Interviewer: The target is the archaeal cell division protein SepF: MALLKKPFSRSREEIQTVETDQYIDLGQLNFEEENPLGGSGMVKVAEIYRYEDVSSIAKPVYNGNILLVDYSAVQNDSLTLKRITTELKAVARDTNGDVAAIGKNLIVVTPNGIKVDRHKIKGGF

The starting minibinder is: SEEDAPLSPEEEAEVERYAQHGLELIEEHGMDFELAVEIAELYIKDPTKAQKARIRRRLRELVAAARQ

The predicted pose of the binder on its target:
Amino acid sequence: MALLKKPFSRSREEIQTVETDQYIDLGQLNFEEENPLGGSGMVKVAEIYRYEDVSSIAKPVYNGNILLVDYSAVQNDSLTLKRITTELKAVARDTNGDVAAIGKNLIVVTPNGIKVDRHKIKGGF
Amino acid sequence: SEEDAPLSPEEEAEVERYAQHGLELIEEHGMDFELAVEIAELYIKDPTKAQKARIRRRLRELVAAARQ
């Protein structure tokens, strides 16, 4: 009984799976790579000096981490900073997160439904 | 229009605060006006058209006043 018709054929990955996890269960292969907490869950801090840095510093966001980007080095370079913020907005969108400016020189990028609450909690209020 | 919709007092305070920050970016760091507006907008969660328009308008006023 070969049931080969994918309902939507919208994504090519839905195919296939031979009904089981044969030896495709390669989770063991990356046993040491996997974060023990089940998702990275870290906050990473990056300094960015040029537009080309975005792809490397944004990788942690795709792995489930929050990223703080210090853009002080490019504050005077409007074209570069605009390109950077455009890409960071895309990263937040790709990861279902948020992108917000905080403080004077930081942009925070979050994934996985995490949103930045812009209401500040102040001590002594 | 949507850009002229009234803002709550809290929203007005946010607009003023972040337009002032945009002015700092322009005056102290030489940031281009359009970029300073974009950065100022990032301080507000999901800003409405009215908030965006007000930030831009207010920042333009502040810049003009600083150049007097």
């Amino acid at each position: 009984m070969a049931l080969l018709k994918k309902p939507f054929s919208r994504s090519r990955e839905e195919i296939q799976t031979v009904e089981t996890d044969q030896y495709i269960d390669l989770g063991q292969l990356n046993f040491e790579e996997e974060n023990p907490l089940g998702g990275s869950g870290m906050v990473k801090v990056a300094e960015i000096y040029r537009y080309e840095d975005v792809s490397s510093i944004a990788k942690p966001v795709y792995n489930g981490n929050i990223l703080l980007v210090d853009y002080s080095a490019v504050q005077n370079d409007s074209l570069t900073l605009k390109r950077i913020t455009t890409e960071l907005k895309a990263v937040a969108r790709d990861t279902n997160g948020d992108v917000a400016a905080i403080g004077k020189n930081l942009i925070v990028v979050t994934p996985n439904g995490i949103k930045v609450d812009r209401h500040k909690i102040k001590g002594g209020f | 229009s949507e850009e002229d919709a009234p803002l709550s007092p809290e929203e007005e305070a946010e607009v003023e605060r972040y337009a002032q920050h945009g002015l700092e970016l322009i005056e102290e760091h030489g940031m281009d006006f359009e970029l300073a507006v974009e950065i100022a907008e990032l301080y507000i969660k999901d800003p409405t058209k009215a908030q965006k328009a007000r930030i831009r308008r207010r920042l333009r006023e502040l810049v003009a006043a600083a150049r007097q």

Designer: None of these binders has been made or assayed, so every structure and outcome is computed.

Interviewer: The first trial makes the binder substitutions Asp32→Glu, Glu38→Val and Ile44→Leu. What happens?

Designer: The starting design has no reliable placement on SepF, so the old residues' partners are unknown. Together, the substitutions are predicted to be harmless but no help. Placement stays uncertain, and the start remains the working design.

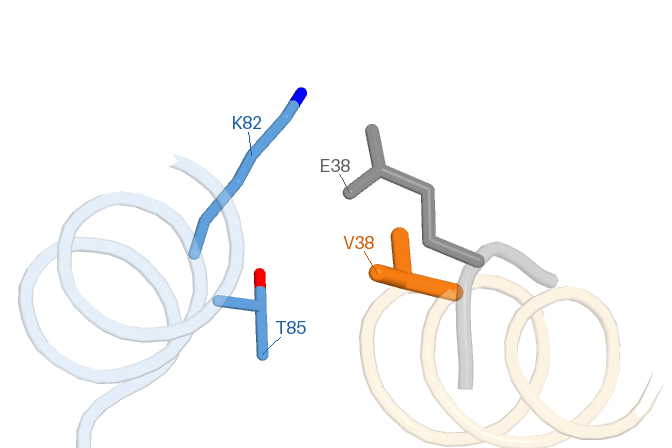
Glu38→Val near target Lys82 and Thr85, with the old side chain gray, the new one orange and target residues blue. In every panel, a dashed line is a polar contact in that particular model; only those that persist from model to model count as bonds in the text.

Interviewer: What about His29→Ser, Leu42→Asp and Ile44→Trp?

Designer: That combination comes out behind in the prediction. Neither version docks convincingly, and no single substitution can be blamed.

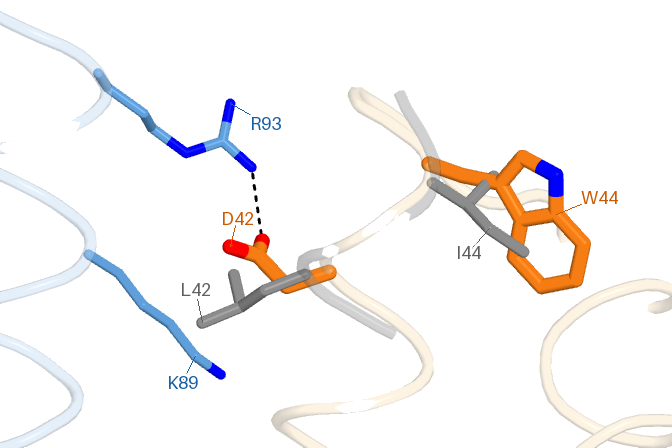
Leu42→Asp and Ile44→Trp near target Lys89 and Arg93, with the old binder overlaid on the new pose.

Interviewer: And His29→Lys alone, in the binder's first helix?

Designer: It gives a poorer predicted binder, again without trustworthy contacts to explain why.

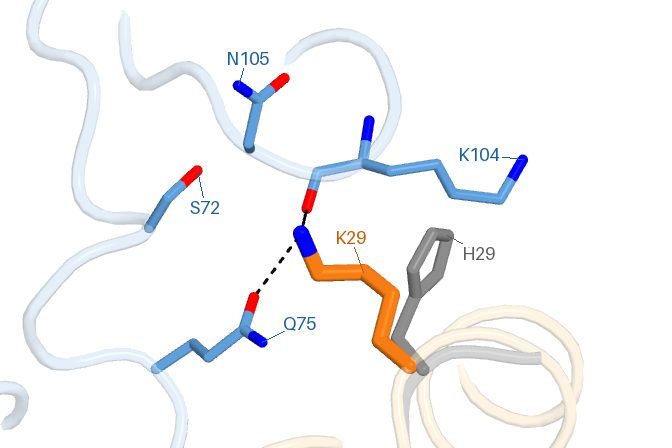
His29→Lys near target Gln75 and Asn105, with the old binder overlaid on the new pose.

Interviewer: How does Ile39→Tyr fare, in the second helix?

Designer: It is expected to reduce affinity. Tyrosine is bulkier and more polar, but with the docking unresolved, the cause is unclear.

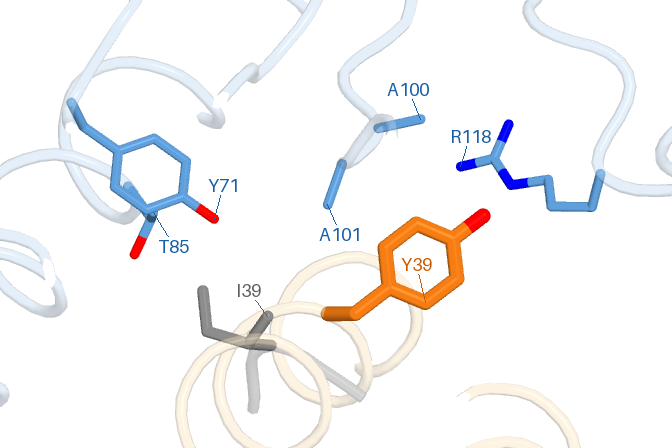
Ile39→Tyr near target Tyr71, Thr85 and Ala101.

Interviewer: Lys45→Glu reverses a charge in the loop after that helix. With what effect?

Designer: It comes out ahead in the prediction and becomes the working design. The binder now has a credible placement, with its Glu45 against target Arg118. Trading a positive charge for a negative one probably suits that arginine, although SepF's acidic Asp117 is also close.

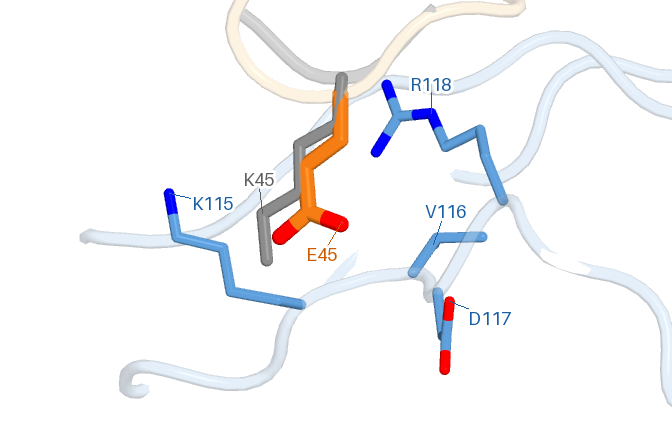
Lys45→Glu near target Asp117 and Arg118.

Interviewer: What does Leu35→Asp do?

Designer: This second-helix leucine rests against Ser78, Leu81 and Lys82 on a SepF helix. The substitution is predicted to be harmful. The docking becomes uncertain, perhaps because this design depends on the leucine's nonpolar packing.

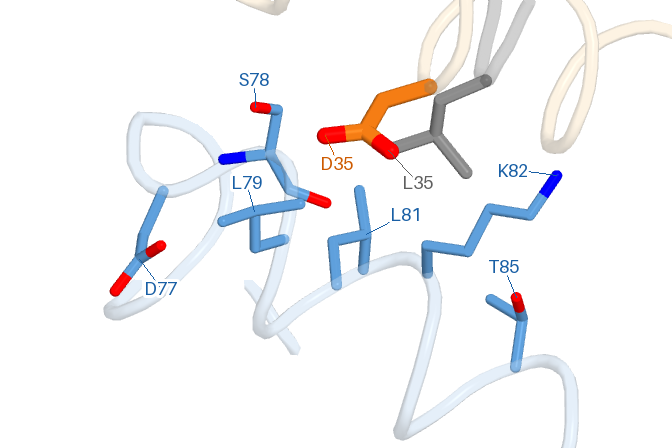
Leu35→Asp near target Ser78, Leu81 and Lys82.

Interviewer: And Glu45→Pro?

Designer: The glutamate lies against target Arg118, near Asp117. Proline comes out far behind in the prediction, with no dependable placement. It removes the charge and restricts the backbone, either of which could unsettle the loop.

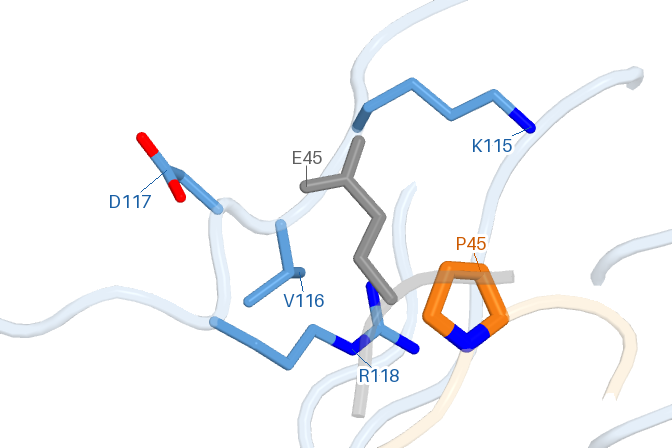
Glu45→Pro near target Asp117 and Arg118.

Interviewer: What about Tyr43→Leu, in the second helix?

Designer: The tyrosine covers SepF's strand residues Ala101 and Ile102 and hydrogen-bonds to the backbone of its Gly103. Leucine is expected to reduce affinity. The binding position is no longer clear, plausibly because leucine offers neither the ring nor the hydroxyl.

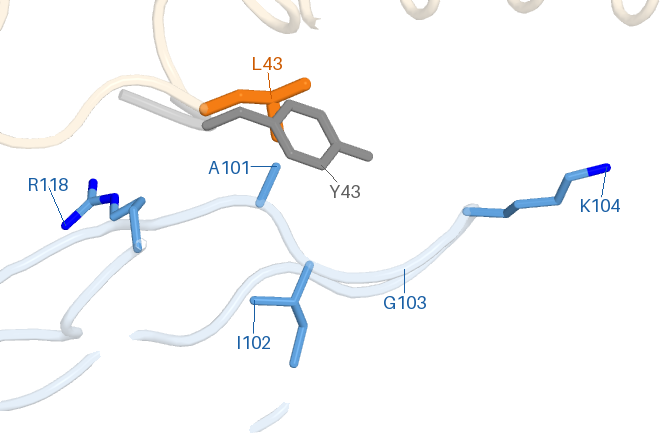
Tyr43→Leu, overlaid on the earlier pose, near target Ala101, Ile102 and Gly103.

Interviewer: How does His29→Asp compare?

Designer: The histidine touches target Gln75. Aspartate makes a poorer predicted binder, with no settled docking. The shorter, charged side chain may fail to keep that contact.

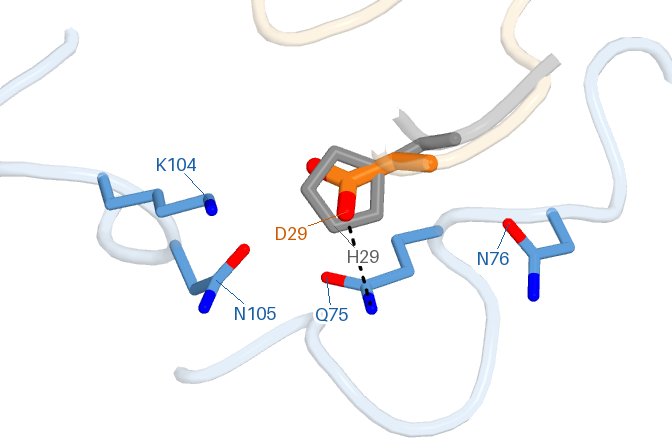
His29→Asp near target Gln75 and Asn76.

Interviewer: And Leu35→Phe?

Designer: The leucine meets target Ser78, Leu81 and Lys82, and phenylalanine comes out behind in the prediction. Placement turns doubtful, suggesting that being hydrophobic is not enough here and that shape matters.

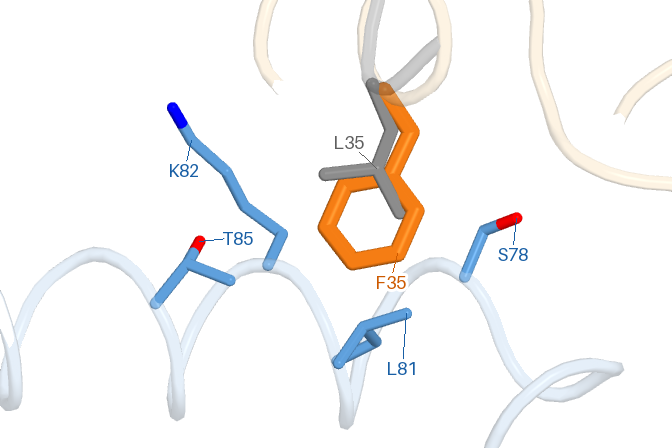
Leu35→Phe, overlaid on the earlier pose, near target Ser78, Leu81 and Lys82.

Interviewer: What happens with Leu42→Tyr?

Designer: This second-helix leucine sits on target Ala100 and Ala101, while its backbone hydrogen-bonds to the Ala101 backbone and to SepF's Arg118. Tyrosine is predicted to be very harmful. No convincing complex remains, possibly because the large ring disrupts the close approach those bonds require.

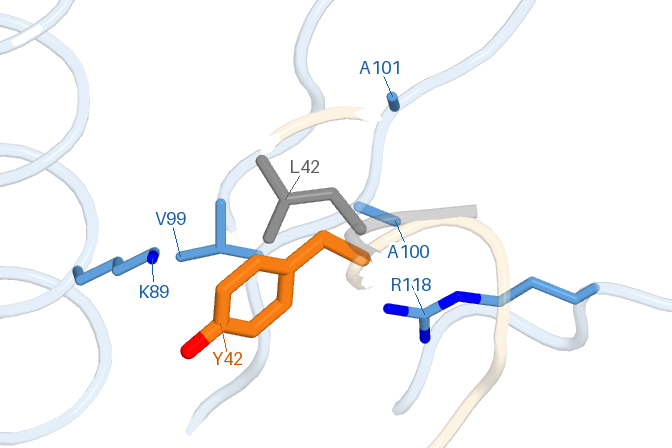
Leu42→Tyr, overlaid on the earlier pose, near target Ala100, Ala101 and Arg118.

Interviewer: And Ile44→Trp by itself?

Designer: This loop isoleucine only grazes target Arg118. Tryptophan is expected to reduce affinity and leaves the docking uncertain, which so slight a contact does little to explain.

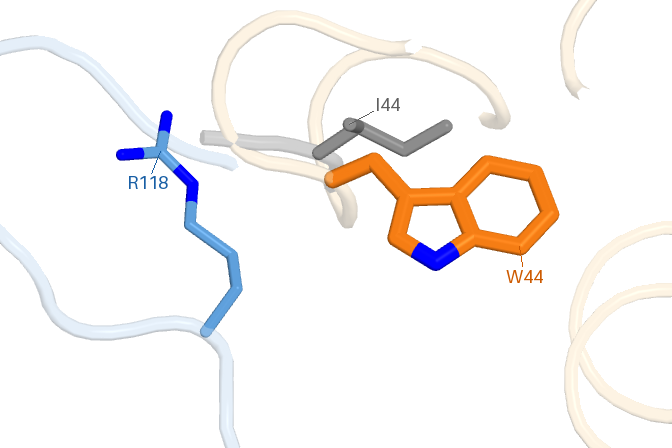
Ile44→Trp near target Arg118.

Interviewer: What does Glu45→Gln do?

Designer: The glutamate contacts target Arg118, close to the similarly charged Asp117. Glutamine is predicted to be helpful and enters the working design. It stays against Arg118 and adds a hydrogen bond to that residue's backbone. The neutral amide probably also relieves repulsion from Asp117.

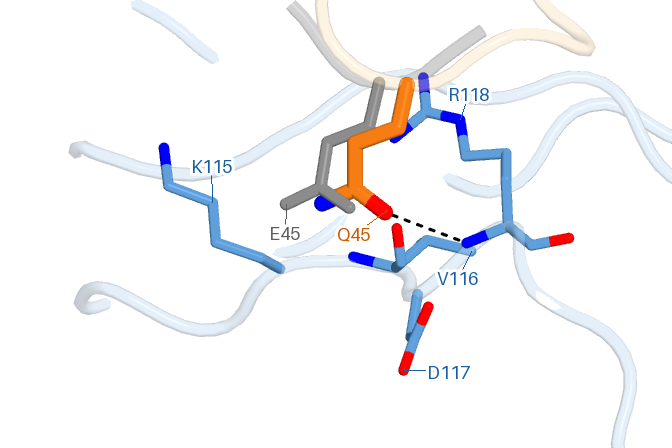
Glu45→Gln near target Asp117 and Arg118.

Interviewer: How about Tyr43→His?

Designer: The tyrosine lies along target Ala101, Ile102 and Gly103, bonding to the Gly103 backbone. Histidine comes out behind in the prediction. It keeps the first two contacts and hydrogen-bonds to the Ala101 backbone instead, so losing the reach to Gly103 may be the cost.

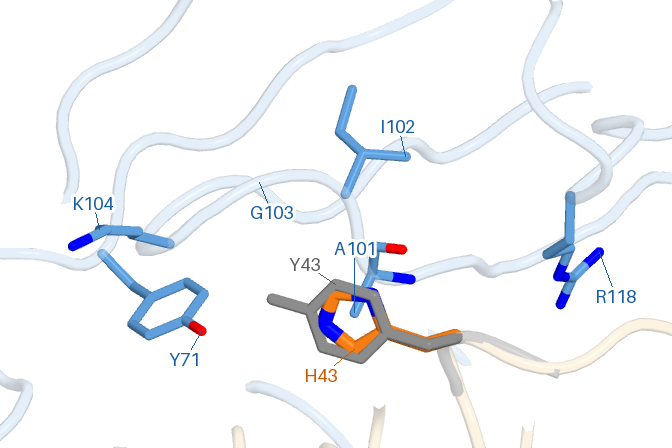
Tyr43→His near target Ala101, Ile102 and Gly103.

Interviewer: What about Leu25→Lys, Tyr43→His and Gln45→Glu together?

Designer: The first-helix leucine only brushes target Gln75, the tyrosine spans target Ala101 to Gly103, and the glutamine bonds to the backbone of target Arg118. The combination is expected to enhance affinity and becomes the working design.

Binder Lys25 lies against SepF's Tyr71 and hydrogen-bonds to its Gln75, Asn105 and Lys104 backbone. Binder His43 bonds to the target's Ala101 backbone. Binder Glu45 and Asp46 form salt bridges with target Lys115, while binder Leu42 loses touch with target Ala100. Since the other two substitutions each looked unfavorable alone, the lysine's polar network plausibly drives the gain, but no trial isolates it.

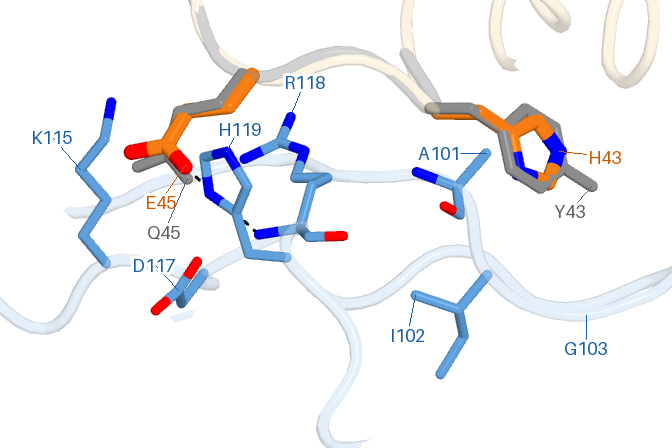
Tyr43→His and Gln45→Glu near target Ala101, Lys115 and Arg118.

Interviewer: And Leu42→Phe?

Designer: The leucine touches target Ala101 and makes backbone hydrogen bonds to it and to Arg118. Phenylalanine gives a poorer predicted binder. It keeps those bonds and also reaches target Thr85, Lys89, Val99 and Ala100, while binder Glu45 loses its packing against target Lys115. The extra contacts may reflect crowding more than fit.

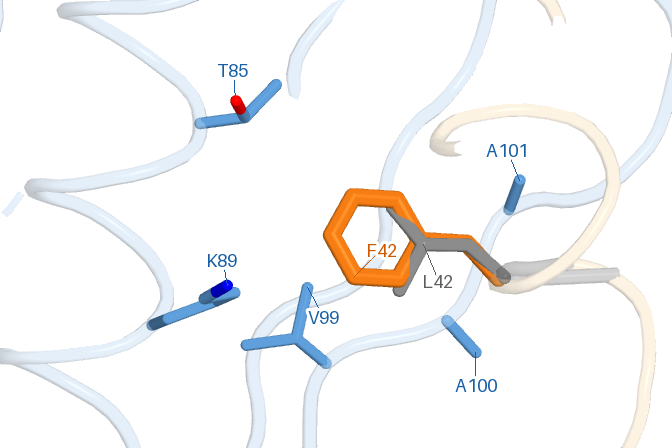
Leu42→Phe near target Thr85, Lys89, Val99 and Ala101.

Interviewer: What comes of His29→Tyr, Leu42→Tyr and Glu45→Val?

Designer: On SepF, the histidine meets Gln75, the leucine Ala101 and Arg118, and the glutamate Lys115 and Arg118. The set comes out far behind in the prediction, without a reliable placement. Tyrosine at binder position 42 is a suspect, given its earlier result, but the effects cannot be separated.

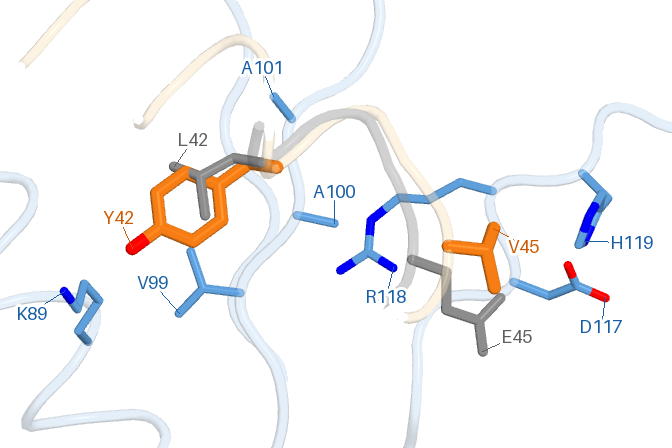
Leu42→Tyr and Glu45→Val near target Ala101, Asp117 and Arg118.

Interviewer: And Leu35→Asp on this working design?

Designer: The leucine still rests on target Ser78, Leu81 and Lys82. Here aspartate is predicted to be helpful, and it is kept. It hydrogen-bonds to Ser78 and stays against Leu81. Binder His29 gains a hydrogen bond to target Gln75, and binder Met31 and Glu38 settle against target Leu81 and Thr85, respectively. In exchange, binder Asp32 loses its backbone bond to target Ser78, and target Lys115 loses its packing with binder Glu45 and its salt bridge with binder Asp46.

The same substitution was unfavorable before the binder had Lys25 and His43. Perhaps they anchor it well enough for a polar contact to replace nonpolar packing.

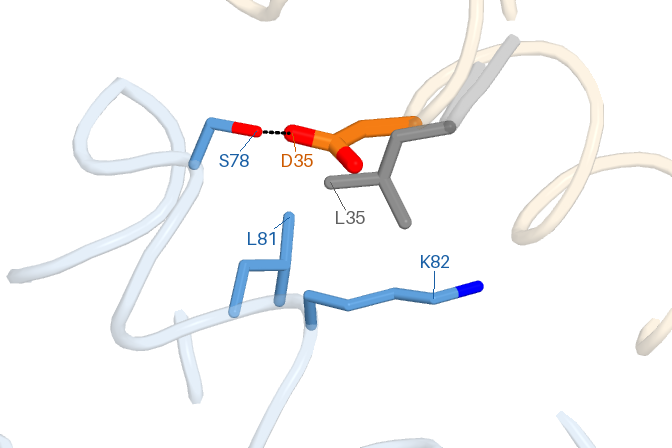
Leu35→Asp near target Ser78, Leu81 and Lys82.

Interviewer: Which design is best overall?

Designer: The one carrying Leu25→Lys, Leu35→Asp, Tyr43→His and Lys45→Glu. It is a far better predicted binder than the start, with a confidently modelled interface: SEEDAPLSPEEEAEVERYAQHGLEKIEEHGMDFEDAVEIAELHIEDPTKAQKARIRRRLRELVAAARQ

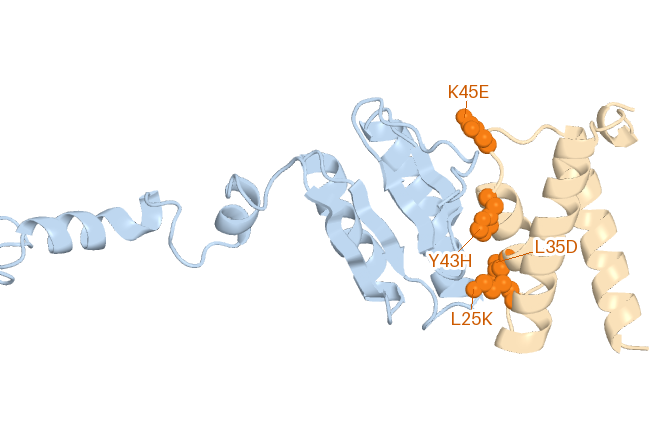
The final complex, with SepF pale blue, the binder pale orange and side chains that differ from the start as orange spheres.

Interviewer: So what does SepF want from a binder?

Designer: The predictions favor polar side chains on the first helix, facing SepF's loops: binder Lys25 and His29 hydrogen-bond to target Gln75, and binder Glu24 pairs with target Lys104. On the second helix, they favor an acidic Glu38 bridging to target Lys82 and Lys89, and Asp35 beside target Ser78, though only in the design with Lys25 and His43.

Against the target strand at Ala101, they favor leucine at binder position 42, with its backbone hydrogen bonds, and a hydrogen-bonding ring at 43, where histidine trails tyrosine as a lone change. Binder position 45 does best with glutamine or glutamate beside target Arg118. In the binder, the predictions argue against aromatic rings at 35 and 42, aspartate at 29, leucine at 43, tryptophan at 44, and proline or lysine at 45.